Side-chain swaps in a minibinder against a DUF5666 domain-containing protein

The target is a DUF5666 domain-containing protein from Bacteroidota.

Target sequence: MKPTCIAYTNTNEYNIQTCGFSIRPLKNKLYSDEKTILFVLAIFVSCSLMKADPAKKVNVTYQDGKLKVEALHKVRNASNHFIDQVVVKVNGKEMKTIRLDKQTSTASQLVEIELPDLKKGDQIEVVTRCNEFGKKNGKLIL

Starting binder sequence: SEELARRAARVFERTKIEFRKYKNDPSPGNFNNVKRGFRDMRGVLIEYARRGDQKAADLAALVQRHINAPMVSVRAVADTMQTFADIAA

Here is the predicted structure of the unmutated complex.
Amino acid sequence: MKPTCIAYTNTNEYNIQTCGFSIRPLKNKLYSDEKTILFVLAIFVSCSLMKADPAKKVNVTYQDGKLKVEALHKVRNASNHFIDQVVVKVNGKEMKTIRLDKQTSTASQLVEIELPDLKKGDQIEVVTRCNEFGKKNGKLIL
Amino acid sequence: SEELARRAARVFERTKIEFRKYKNDPSPGNFNNVKRGFRDMRGVLIEYARRGDQKAADLAALVQRHINAPMVSVRAVADTMQTFADIAA
């Protein structure tokens, strides 16, 4: 089973246009094409099924032995709705889990993590979790 | 199937409303409202399990344990719902 419905960041209201942003040109010309019809239907179904609120993007940088994580996550109340967990993986292995009880600002969660022993070529993956629903990762290769 | 996925989405969205109340005020009464959503989730998970999804079978069992408990943590409710969403997507 494919989990396509969960991958979408939802809004408070259903919006076909938002989910299928480039659909307009395909609808006019390619609807007689079997593959085009399936593509358009998959876009519509994926966009409307379940609302989660992961971070929109996770920016990861490394400087002076510190991993800096910026999870873009717009919220109305940073004390009630926030990125509550940041997991750092190095070369596929979980190295650190940071738990948070509020968001740095209404726009983002900012976390700075001491990891002085990272080496050139290390593959860093940071997984962020909303305290409601939704996960988003960011990656960095040193 | 598309129909099962639409049913899962409806259950998830209705349960999310009750989850938010429970998150804001973790009480047995608010958890009882979450339980009604969990019963519907279990029904959906059983259908996925009948189609061979072992993760759905495992989650259905966990959901039943949550239904039988007087209360579970807000994090446990959220994790259960996230796993449900992952299965049903």

All structures and outcomes described here come from model predictions, and none has been measured experimentally.

1. The first design swaps D79Y in helix 4 of the binder and is predicted to be very harmful. D79 has no persistent contact with the target, yet with tyrosine there the binder can no longer be placed reliably. The contacts do not explain this, and the starting design remains the parent sequence.

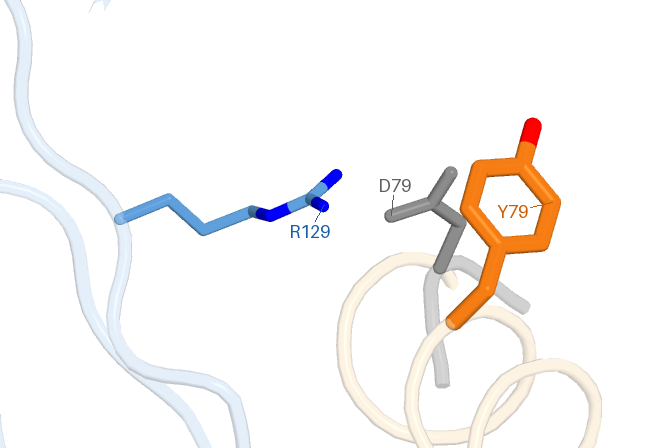
D79Y near target R129, with the old side chain in gray, the new one in orange and target residues in blue. These views use one predicted model apiece and draw its polar contacts as dashes; only those that persist from model to model count as bonds in the text.

2. With A8G in helix 1, the modelled interface deteriorates. A8 only grazes target M50, but glycine loses that contact, the binder shifts, and binder F12 also comes away from M50. The methyl group may help seat the helix, which glycine would also make more flexible. A8 stays.

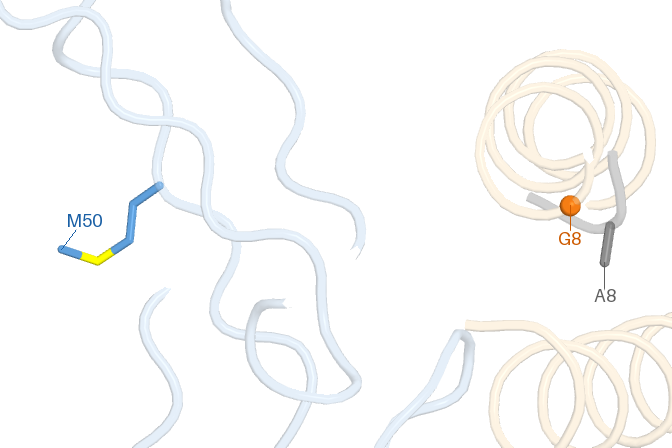
A8G beside target M50.

3. A85M, in helix 4, is predicted to be helpful. Alanine hardly reaches target M50, whereas methionine rests against both M50 and A52. Its long, flexible, nonpolar side chain probably fills space beside this hydrophobic stretch of target loop. The design becomes the parent sequence.

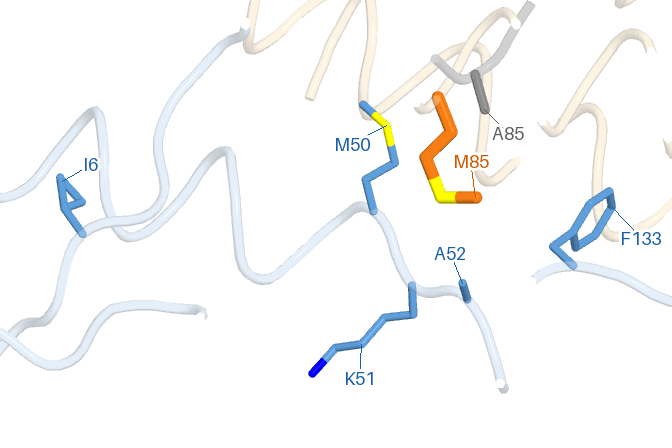
A85M with target I6, M50, K51, A52 and F133.

4. Swapping A89D at the binder's C-terminus makes the modelled interface deteriorate. Alanine has no regular partner, and aspartate only brushes target C47. The binder moves: its F19 and K23 stop packing against target E132, its E13 trades target L49 for K51, and its R75 approaches the similarly positive target R99. The cost may lie in this rearrangement, and the swap is dropped.

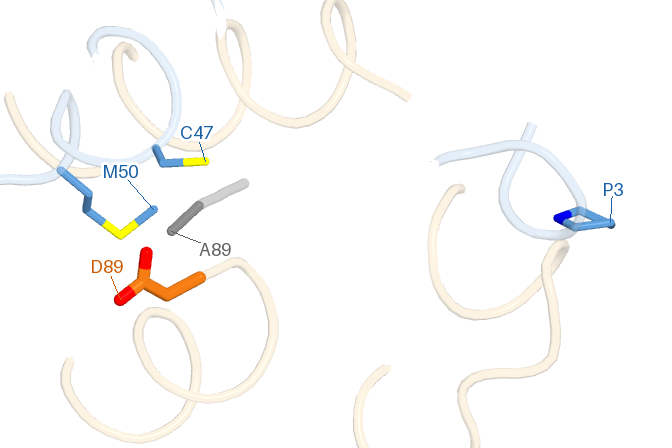
A89D with target P3, C47 and M50.

5. The combination of E2M, M85W and A88Y is predicted to be strongly harmful. Position 2 loses target A42, position 88 loses its light touch on M50, and W85 lies against K51 instead of M50 and A52. In the altered pose, binder A9 leaves target L49 and M50, and binder F12 leaves M50. The large rings may not fit beside this loop, although no single swap can be blamed. None is kept.

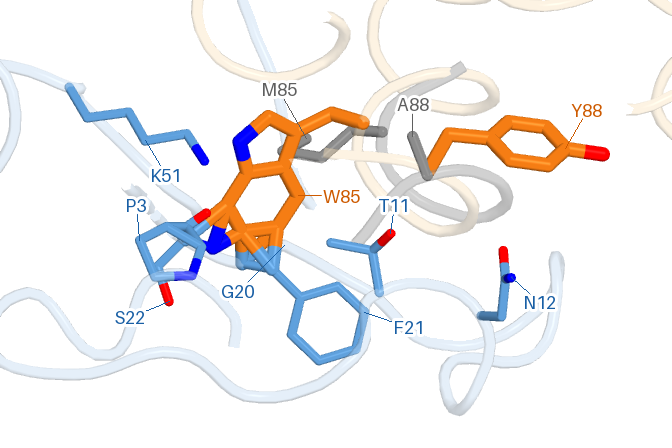
M85W and A88Y, with the old binder overlaid on the new pose, near target residues including P3, F21 and K51.

6. The modelled interface deteriorates sharply with K16P, K23W and D79N, and no dependable binding arrangement emerges. In the parent sequence, K16 hydrogen-bonds to the backbone of target K51 and lies against F133. K23 hydrogen-bonds to the backbone of target N80 and forms a salt bridge with E132, while D79 grazes target R129. Losing both lysines, or distorting helix 1 with proline, could account for the result. The swaps are discarded together.

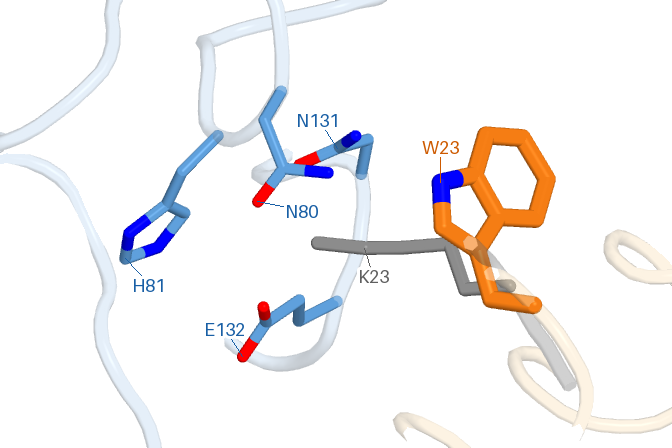
K23W, overlaid on the parent's pose, with target N80, H81, N131 and E132.

7. F12K is predicted to be very harmful, leaving the binder's position uncertain. The F12 ring sits against target M50 and F133. Lysine puts a charge among these nonpolar side chains and lacks the ring's broad face, which suggests that the site needs hydrophobic packing. F12 is retained.

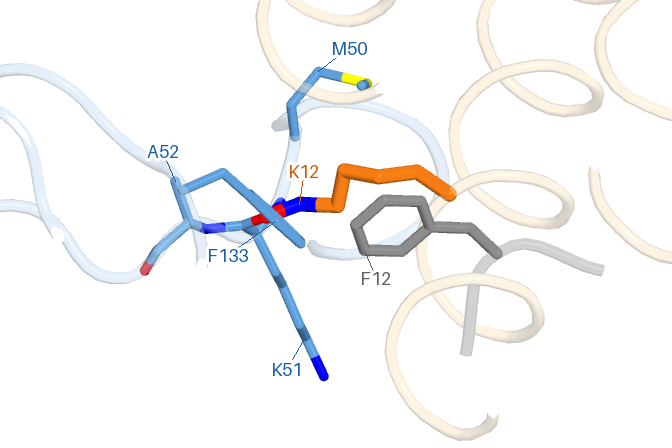
F12K with target M50, K51, A52 and F133.

8. Under M85V, the modelled interface deteriorates. Valine still meets target M50 but loses A52, and the binder shifts. Since alanine also does less well than methionine here, reach appears to matter as well as hydrophobicity. M85 stays.

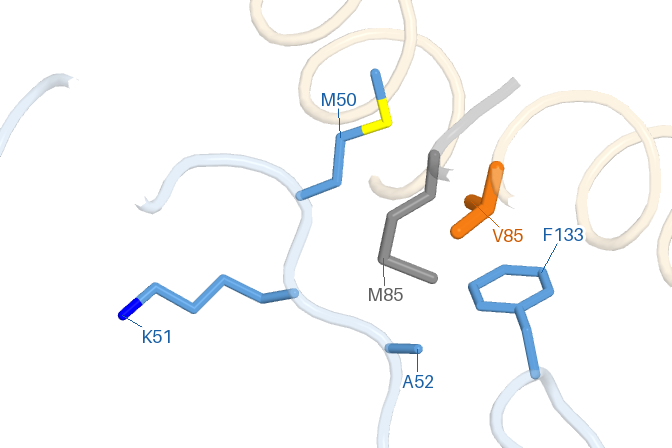
M85V with target M50, K51, A52 and F133.

9. I87V is predicted to be harmless, with no clear benefit. Neither side chain engages the target consistently. Elsewhere, gains and losses seem to balance: binder F84 picks up target M50 and binder M85 picks up F133, while binder A9 loses M50 and binder E13 loses L49. The parent sequence is unchanged.

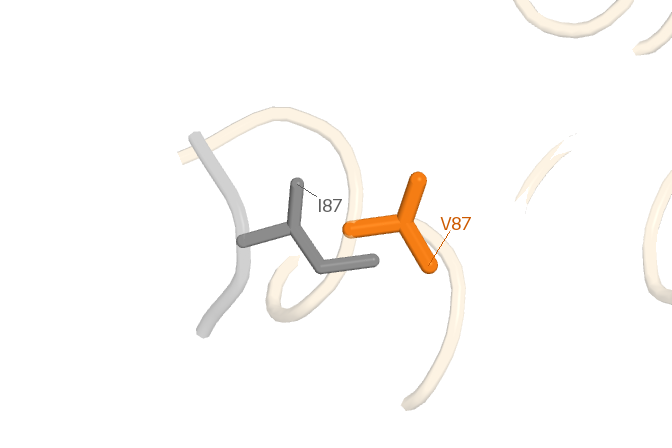
I87V, with no target residue close enough to be drawn.

10. With K16Q alone, the modelled interface deteriorates severely, and the binder has no well-defined placement. Lysine donates a hydrogen bond to the backbone of target K51 and lays its chain against F133. Glutamine can also donate hydrogen bonds, but it is shorter and uncharged, so it may be unable to serve both roles. K16 is kept.

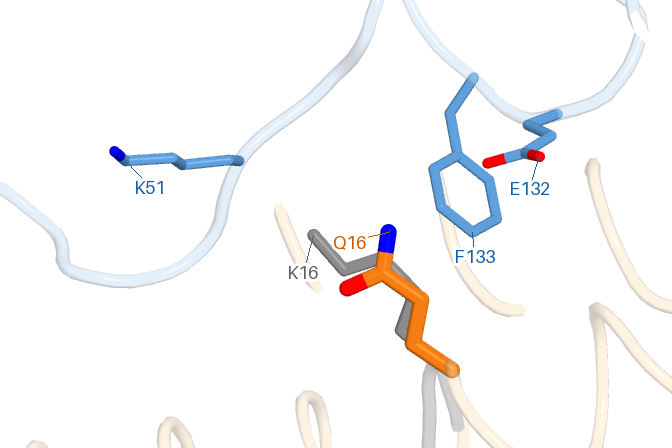
K16Q with target K51, E132 and F133.

11. The prediction for A8W is strongly harmful. Alanine makes marginal contact with target M50, and with tryptophan the complex cannot be modelled with confidence. Taken with the glycine result, this suggests a position with room for a methyl group but not a large ring. The swap is set aside.

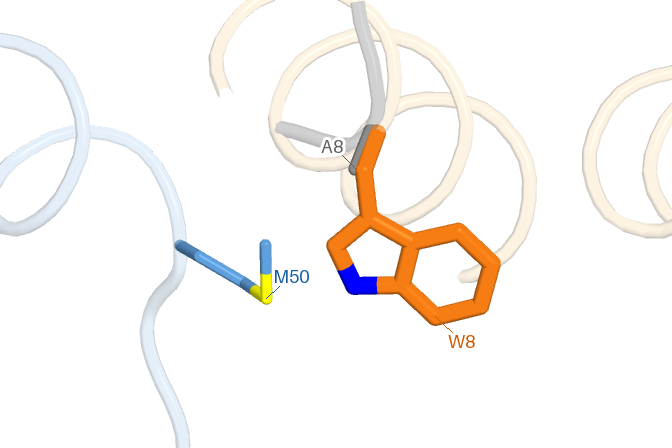
A8W, overlaid on the parent's pose, beside target M50.

12. Together, E2L, A8L and F12I are predicted to be very harmful, and they yield no reliable pose. In the parent sequence, E2 rests on target A42, A8 skims M50, and F12 contacts M50 and F133. Leucine may crowd position 8, and isoleucine may not cover the surface that the ring does. These effects cannot be separated, and none of the swaps is carried forward.

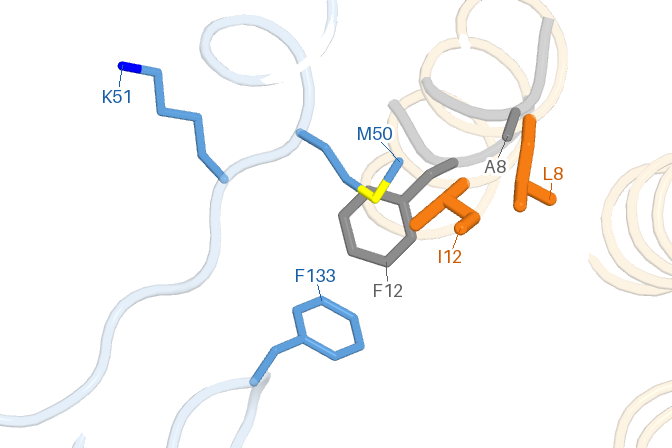
F12I and A8L, overlaid on the parent's pose, with target M50, K51 and F133.

13. The modelled interface deteriorates with R6Y, R20H and I87M. Y6 packs against target L49, replacing the arginine's faint contacts with A42 and S46. H20 hydrogen-bonds to target E132 but gives up the arginine's salt bridge and packing there, and position 87 stays clear of the target. The lost charge pair is a plausible cause, though it is not tested alone. The parent sequence stands.

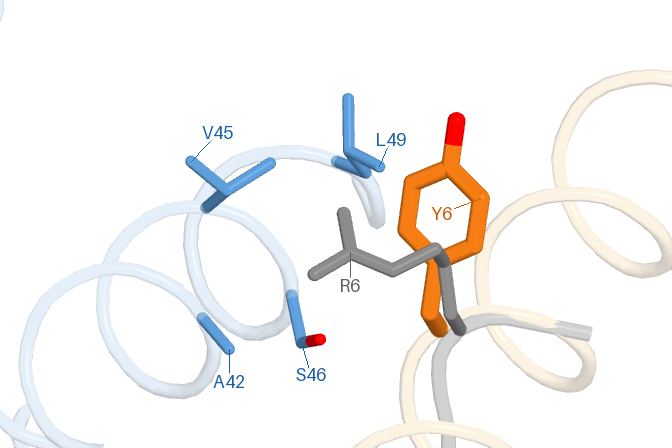
R6Y with target A42, V45, S46 and L49.

14. Y48R, in helix 2, leaves the modelled interface essentially unchanged. Neither tyrosine nor arginine holds a contact with the target, which probably explains why such different chemistry is tolerated. The swap is not adopted.

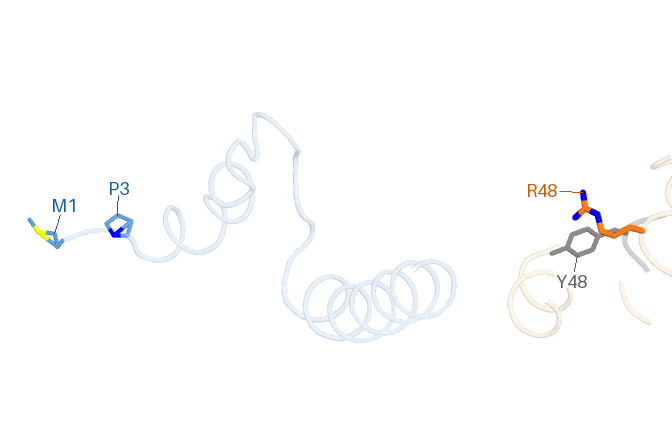
Y48R with target M1 and P3.

15. With F19Y, G43P and D53N, the modelled interface improves. F19 packs against target E132 and F133; Y19 keeps F133 and, in place of the E132 contact, hydrogen-bonds to the backbone of target N131. Positions 43 and 53 have no lasting target contact before or after. The binder shifts, bringing its E13 against target K51 and its R75 near R99, while its A9, E13 and K23 lose packing with target M50, L49 and E132, respectively. The hydroxyl is a likely contributor, but this design does not isolate it. All three swaps enter the parent sequence.

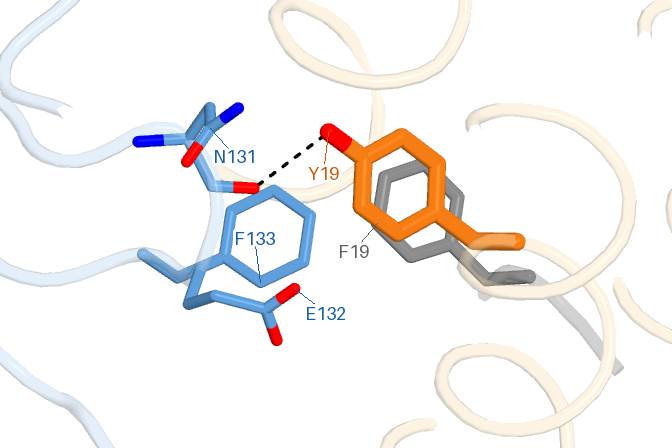
F19Y with target N131, E132 and F133.

16. R20N, D79N and D86W are jointly predicted to be very harmful, and the binder's placement becomes unreliable. In the current parent sequence, each original residue forms a salt bridge: R20 with target E132, D79 with target R99 and R129, and D86 with target K135. The replacements are all neutral, so lost charge pairing is a reasonable explanation, with each swap's share unknown. None is retained.

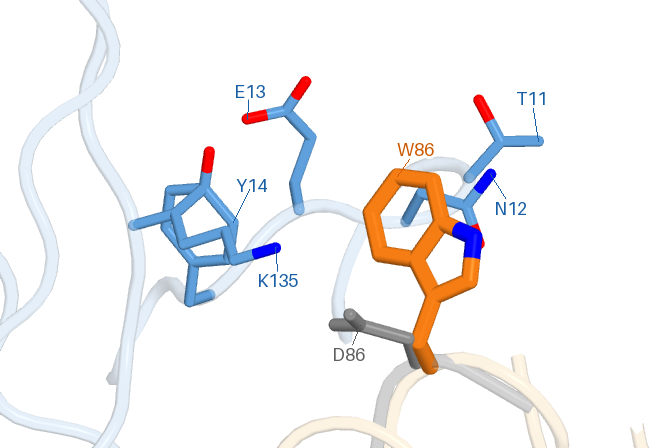
D86W, overlaid on the parent's pose, with target T11, N12, E13, Y14 and K135.

17. The reversion Y19F is predicted to be harmful. Phenylalanine keeps target F133 and regains E132, but it cannot hydrogen-bond to the backbone of N131. Binder K23 also packs against E132 again, binder E13 stops packing against target K51, and binder R75 moves from target R99 toward R129. Because P43 and N53 remain, this design isolates a benefit from the tyrosine hydroxyl, probably through its hydrogen bond. Y19 stays.

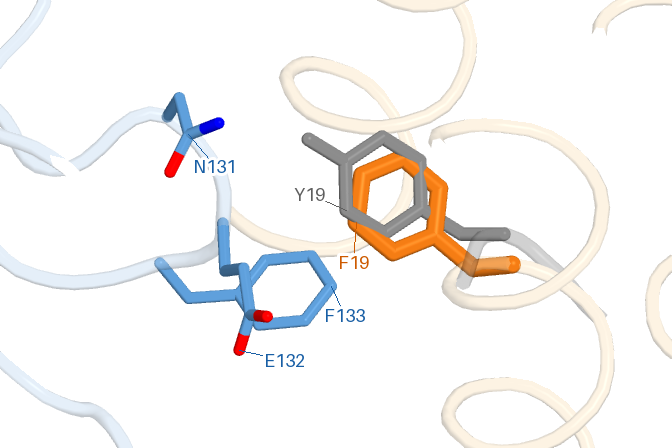
Y19F with target N131, E132 and F133.

The best design overall is design 15, which carries F19Y, G43P, D53N and A85M. Its modelled interface is much better than the starting one and is predicted with confidence.

Final binder sequence: SEELARRAARVFERTKIEYRKYKNDPSPGNFNNVKRGFRDMRPVLIEYARRGNQKAADLAALVQRHINAPMVSVRAVADTMQTFMDIAA

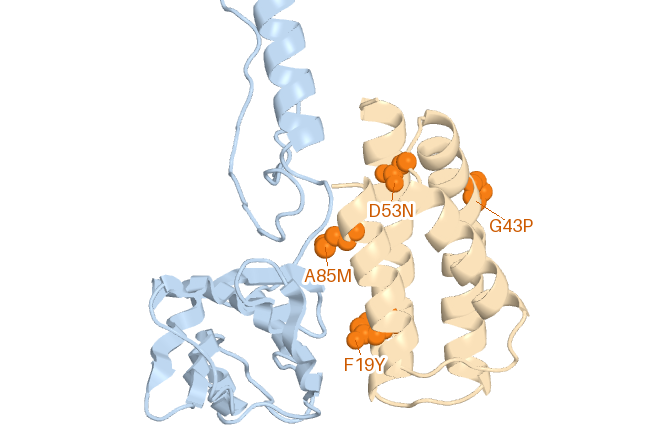
The final complex, with the target in pale blue, the binder in pale orange and side chains that differ from the start as orange spheres.

The predictions favor a binder that uses helices 1 and 4 to cover target M50 and F133 with nonpolar side chains. Binder F12 contacts both, M81 contacts F133, and M85 reaches both as well as target A52. Position 85 does best with long, flexible methionine, and neighboring position 8 on helix 1 with small alanine.

Around this patch, the predictions favor side chains that pack while also hydrogen-bonding to the target backbone. Binder K16, Y19 and Q82 all lie against target F133 and bond to target K51, N131 and G134, respectively; single swaps support the lysine and the tyrosine. Complementary charges complete the modelled interface, with binder R20 and K23 facing target E132, D79 facing target R99 and R129, and D86 facing target K135. Support for these pairs comes mainly from combined swaps.

The predictions argue against a charge at binder position 12, glycine or a large ring at 8, glutamine at 16, tyrosine at 79, a short side chain at 85 and aspartate at 89. Positions 48 and 87, which make no persistent target contact, tolerate the single swaps tried but gain nothing from them.